Q: The target is a DUF2283 domain-containing protein from the Microgenomates group: MKTKIEYEKKDDVLMIWFSQKKIDFAEQEGDAIMHFSKKNEPVLLEILDASKFLKETSKTLPLQVKQQIFSS

The starting design is a 93-residue minibinder: SIDEEDLYYFSLFNEELIKKLKKLKEASKRSKKALREKREAESKYIALVALLAIYVKEMNVDEEIVKRFKEEVKKVAAVMEPKFAKEALDALP

Predicted starting complex, target first:
């Protein structure tokens, strides 16, 4: 499965899916939550407070990327 | 479109992140806090590369420019934990 990105506006969470495998456990480090399969494979990465994250990365990302994410 | 300025700022960010990850890797041998900081930084980098991949795909960025971004990502991946490094490398097409 190719990496898929979703933005949940209600909770301001950026979601990055790496696979369709079932999530078994998760580890949170600050605003980042990595979800793993039973075989310890990354499945889903959630970035909490995603608007803050996007603002902080503005120097390293073209403006069009932020506009596309925000609009969808 | 992505230009040389975008690549320049990306490379500067990556150079600083590599320094930080190397320091956190060494500190993480004796500190759970440093390990947590390292994992957060690695996860956020994966997110950054995944966002860049959207732009590369949507704007039909020239294949040569994409290769240059991939080379920068490889430098950071070399100092990341293998599972995280794999996801960063896989995020770009």

Where do they meet?

A: Binder helix 2 lies across a largely hydrophobic surface, including target strand residues Ile5, Ile16 and Ile47 and helical Phe53 and Val65, with acidic Glu29 at one end. Binder helices 1 and 4 add flanking contacts. All structures and binding changes here are computed, and none is confirmed by measurement. Each variant is compared with the parent sequence, the best design so far.

Q: Does predicted binding get worse or better with Tyr55 to Lys plus Glu58 to Gln?

A: Most likely neither. On helix 2, Lys55 gives up tyrosine's contact with target Pro62 but hydrogen-bonds to the Gln64 backbone, while Gln58 adds a hydrogen bond to target Gln68. These may offset the lost packing.

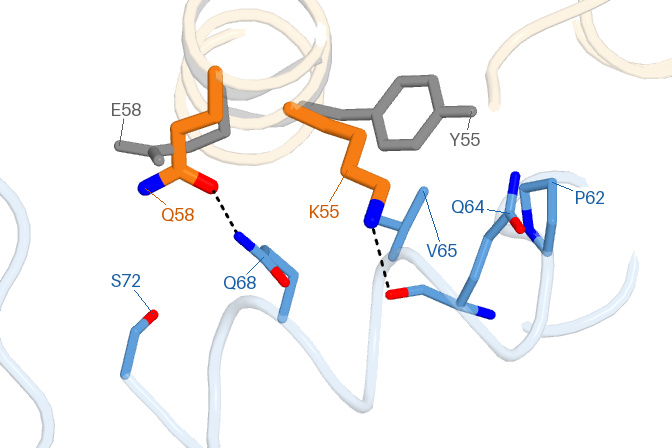
Tyr55 to Lys and Glu58 to Gln, old side chains gray and new orange, with target Pro62, Gln64 and Gln68 in blue. Dashes in these pictures mark polar contacts in a single prediction; a bond that most other predictions lack is treated as absent in the text.

Q: Is Leu51 to Ile neutral for binding?

A: Yes, it is predicted to be. This helix 2 position loses target Ile5 but still meets Leu14, Leu61 and Ile69, so the hydrophobic patch seems to accept either shape.

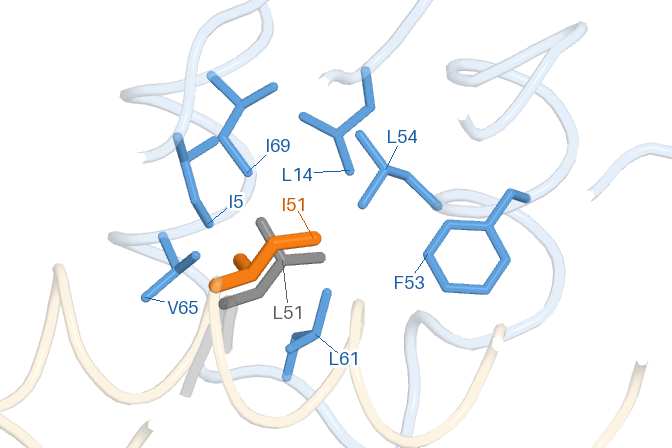
Leu51 to Ile among target Ile5, Leu14, Leu61 and Ile69.

Q: Is Glu40 to Asp expected to gain or lose affinity?

A: Likely to lose it. Both acids touch target Glu29 from helix 2, but binder Arg39 loses its own contact there. The shorter side chain may unsettle the local fit.

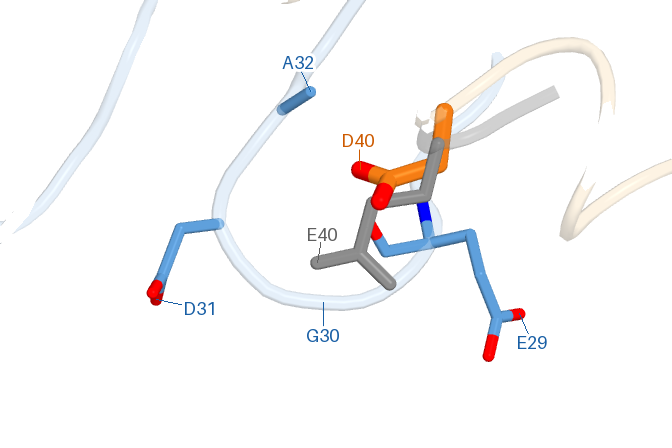
Glu40 to Asp beside target Glu29, Gly30 and Asp31.

Q: In which direction does Glu87 to Gln push binding?

A: Nowhere, by prediction. On helix 4, the similarly shaped amide rests against target Phe18 and Pro42 just as the acid does, suggesting that the charge matters little.

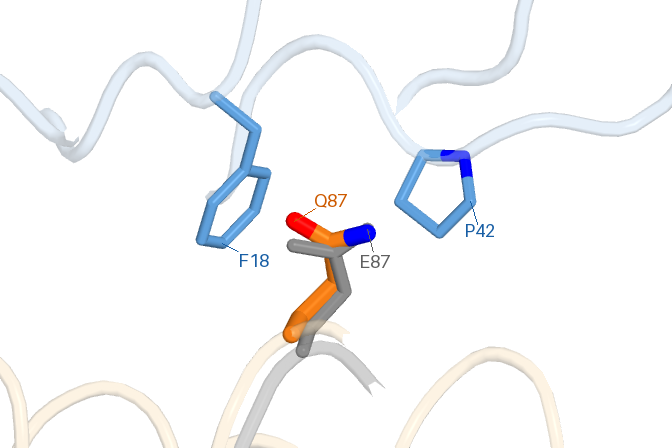
Glu87 to Gln with target Phe18 and Pro42.

Q: Is modelled binding worse or better with Glu87 to Ile?

A: Better, most likely. Ile87 keeps target Pro42 and loses Phe18. Elsewhere the binder gains contacts with target Thr3, Thr57 and Leu61 and sheds others with Met34 and Leu45. Since glutamine makes no difference, hydrophobicity or shape may matter more than charge removal. Ile87 enters the parent sequence.

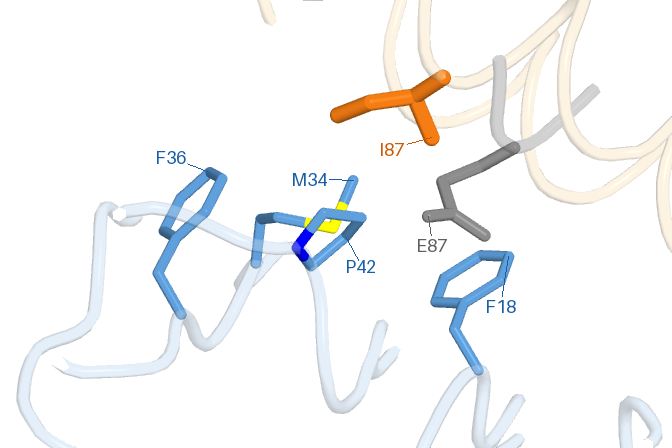
Glu87 to Ile near target Phe18, Met34 and Pro42.

Q: Is Arg36 to Lys a neutral mutation?

A: Yes, as modelled. Arginine only grazes target Glu29 from helix 2, whereas lysine lies against it. Both keep a positive charge near the acid.

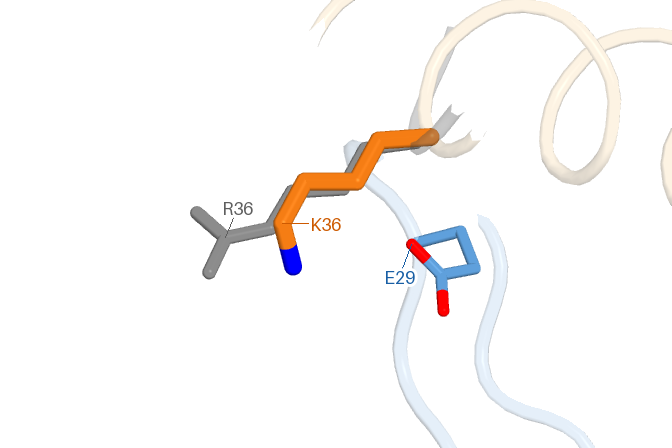
Arg36 to Lys beside target Glu29.

Q: Does Arg39 to Asn with Lys44 to Val gain or lose affinity?

A: It is predicted to lose a great deal. On helix 2, Asn39 lacks arginine's contact with target Glu29, while Val44 still meets target Phe53. Removing two long, positive side chains near an acidic stretch may be costly, but neither mutation can be blamed individually.

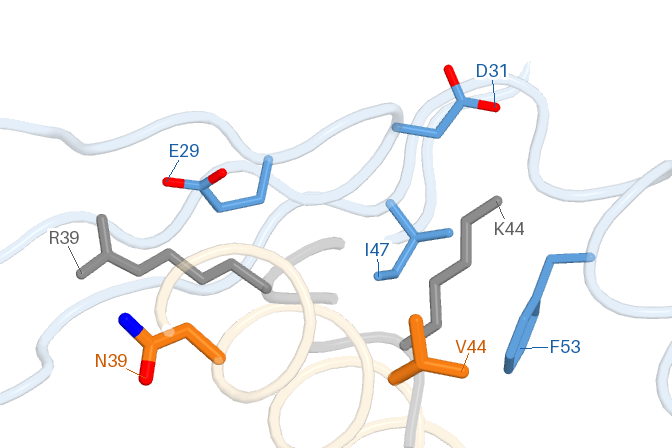
Arg39 to Asn and Lys44 to Val with target Glu29, Asp31 and Phe53.

Q: Which way does Leu52 to Phe push binding?

A: Predicted binding stays put. This helix 2 residue moves from target Leu61 to Thr60 and Pro62, apparently an even exchange of packing.

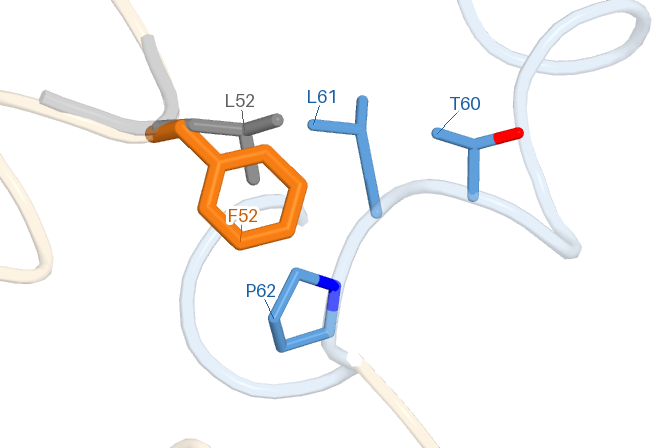
Leu52 to Phe alongside target Thr60, Leu61 and Pro62.

Q: With Ile87 in the binder, is Glu40 to Asp predicted to be worse or better?

A: Worse again, most likely. Aspartate retains target Glu29 and the hydrogen bond that glutamate now makes to the target's Asp31 backbone, but loses Gly30. Glutamate's extra reach seems to suit this loop.

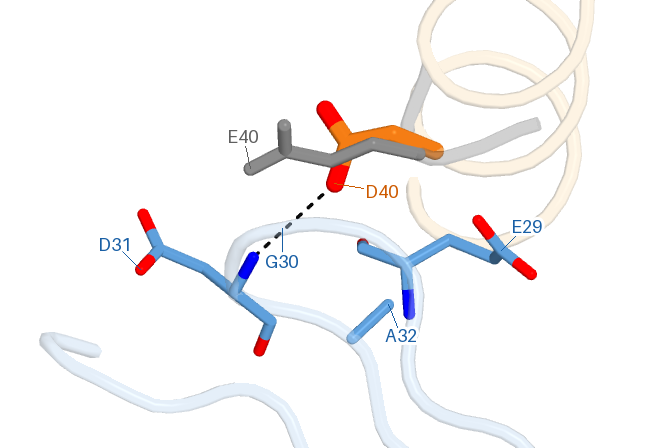
Glu40 to Asp near target Glu29, Gly30 and Asp31.

Q: Is Ser43 to Trp with Ala47 to Met neutral?

A: Yes, the prediction is neutral. On helix 2, serine only skims the target, while tryptophan covers target Glu27, Glu29, Ala32, Met34 and Leu45. Met47 keeps target Ile47 and Phe53 and extends toward Ile16. Binder Glu40 loses its backbone hydrogen bond, however, so the bulk may disturb as much as it adds.

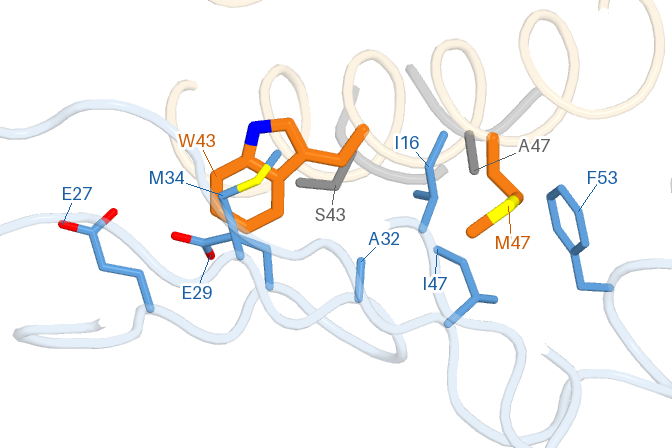
Ser43 to Trp and Ala47 to Met with target Ile16, Glu27, Met34 and Phe53.

Q: Should Ser43 to Ala gain or lose affinity?

A: Neither; affinity is expected to hold. Both small residues merely brush target Ala32 and Leu45, so the hydroxyl appears dispensable.

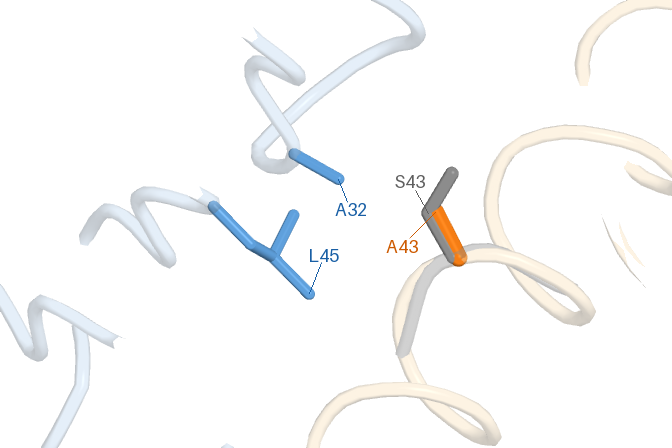
Ser43 to Ala near target Ala32 and Leu45.

Q: In which direction does Ile54 to Asn move binding?

A: Upward, in the prediction. This helix 2 position keeps target Ile5 but loses Thr3, and binder Lys83 loses a salt bridge to target Glu27. Those contacts don't explain the gain. Asn54 joins Ile87 in the parent sequence.

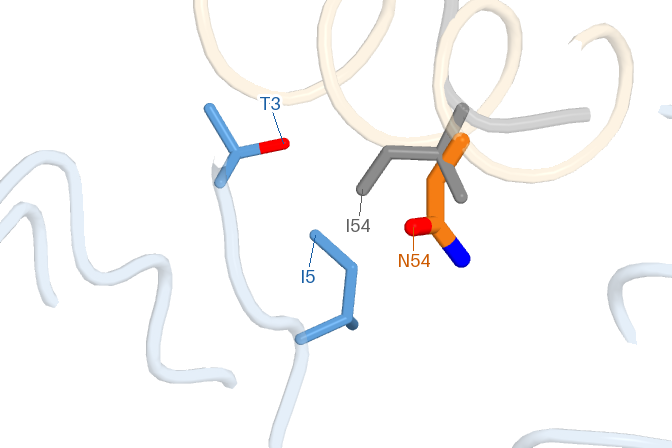
Ile54 to Asn beside target Thr3 and Ile5.

Q: Is Ala50 to Ser with Tyr55 to Phe predicted to bind worse or better?

A: Most likely neither. On helix 2, position 50 stays against target Ile16, and the ring at 55 stays against target Pro62, Gln64 and Val65. That packing seems not to need tyrosine's hydroxyl.

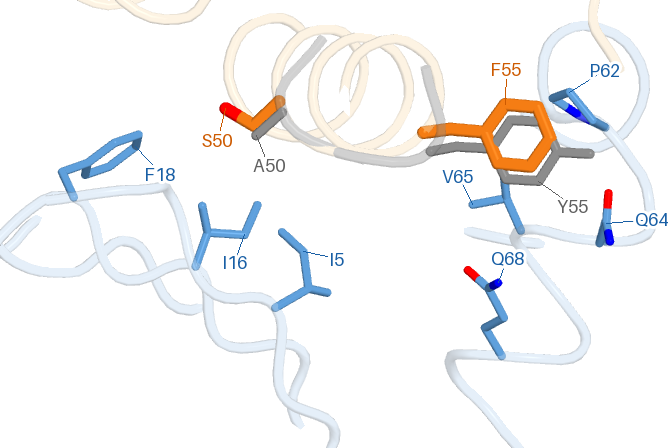
Ala50 to Ser and Tyr55 to Phe with target Ile16, Pro62 and Val65.

Q: Is Leu35 to Lys with Arg36 to Lys neutral?

A: Yes, by computation. Position 35 on helix 2 makes no lasting target contact either way. Lys36 touches target Glu29 without the salt bridge arginine now forms, while binder Arg39 and Lys83 gain bridges to target Glu27, perhaps compensating.

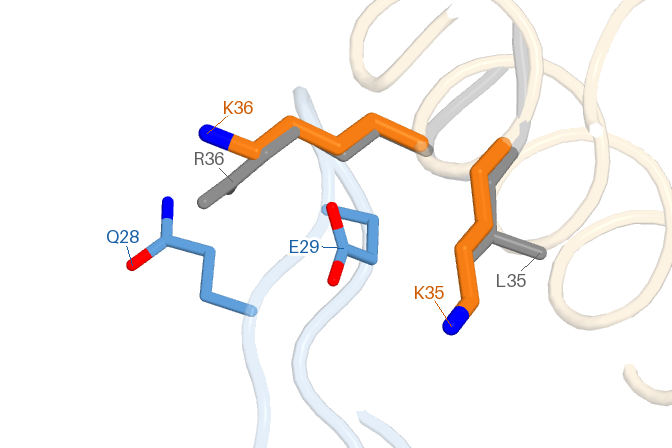
Leu35 to Lys and Arg36 to Lys near target Gln28 and Glu29.

Q: Is Lys57 to Gln expected to gain or lose affinity?

A: Likely neither. Lysine scarcely reaches target Thr3 from helix 2, and glutamine has no consistent partner, so little seems to be at stake.

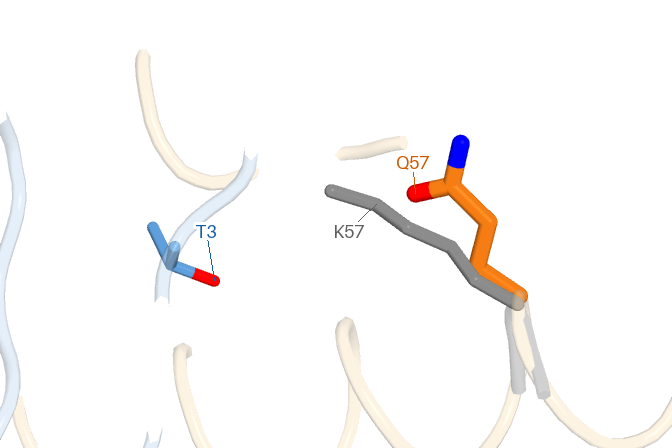
Lys57 to Gln near target Thr3.

Q: Where does Asp6 to Lys with Ser43 to Met push binding?

A: Upward, as modelled. On helix 1, Asp6 hardly meets target Pro62, whereas Lys6 lies along Thr60 to Pro62 and hydrogen-bonds to the target backbone at Lys59 and Leu61. Flexible Met43 spreads over target Glu27, Glu29, Ala32 and Met34, plausibly filling space that serine leaves open. Binder Arg39 also gains salt bridges to both glutamates. This variant cannot separate the two mutations, and both enter the parent sequence.

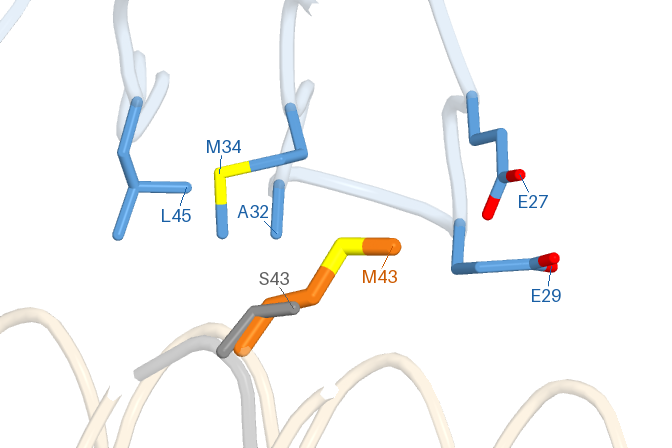
Ser43 to Met among target Glu27, Glu29, Ala32 and Met34.

Q: Does Lys83 to Arg make computed binding worse or better?

A: Most likely neither. Either base on helix 4 pairs with target Glu27. Arginine drops the contact with target Phe36, and binder Arg39 loses its salt bridges, at no evident cost.

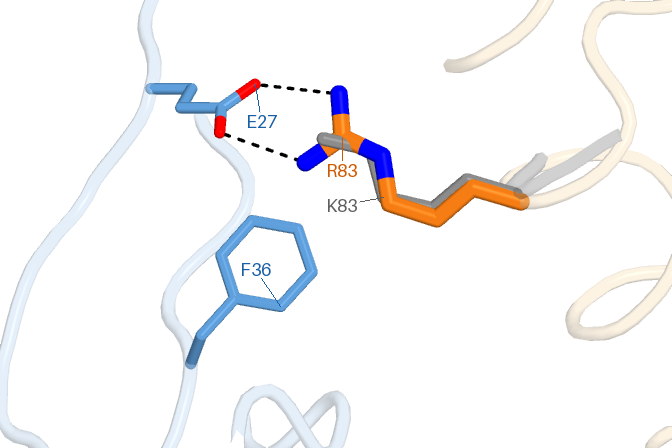
Lys83 to Arg with target Glu27 and Phe36.

Q: Is Lys6 to Phe neutral?

A: Yes, it is expected to be. Phenylalanine touches only target Pro62 and forfeits lysine's hydrogen bonds. This hints that binder Met43 supplies much of the earlier gain, though the ring may compensate in its own way.

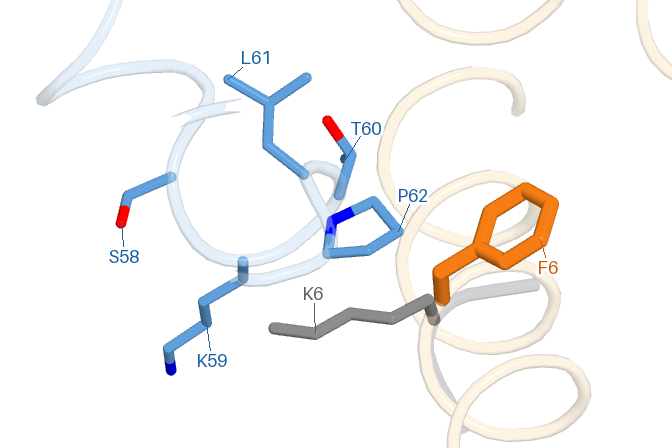
Lys6 to Phe beside target Lys59, Thr60, Leu61 and Pro62.

Q: Which design is best overall?

A: The one carrying Asp6 to Lys, Ser43 to Met, Ile54 to Asn and Glu87 to Ile. Its interface is confidently modelled, and it is predicted to bind far better than the start: SIDEEKLYYFSLFNEELIKKLKKLKEASKRSKKALREKREAEMKYIALVALLANYVKEMNVDEEIVKRFKEEVKKVAAVMEPKFAKIALDALP

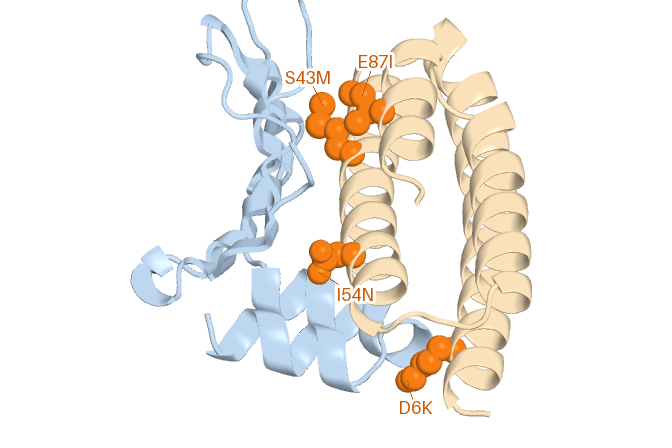
The final complex, target pale blue and binder pale orange, with side chains that differ from the start as orange spheres.

Q: What does this target want from a binder?

A: The predictions favor a hydrophobic face on helix 2, with binder Ile46, Ala47, Leu48 and Leu51 covering the target's strands and helices. They favor methionine at binder position 43, seen alongside lysine or phenylalanine at 6, as well as asparagine over isoleucine at 54 and isoleucine over glutamate or glutamine at 87. Near the target's acidic stretch from Glu27 to Asp31, they favor keeping binder Glu40 and the long, positive pair Arg39 and Lys44.

They disfavor shortening Glu40 to aspartate, or replacing that pair with asparagine and valine together. Binder positions 35, 36, 50, 51, 52, 55, 57, 58 and 83 tolerate the mutations described. Extra contact alone does not ensure better predicted binding, as tryptophan at 43 with methionine at 47 shows.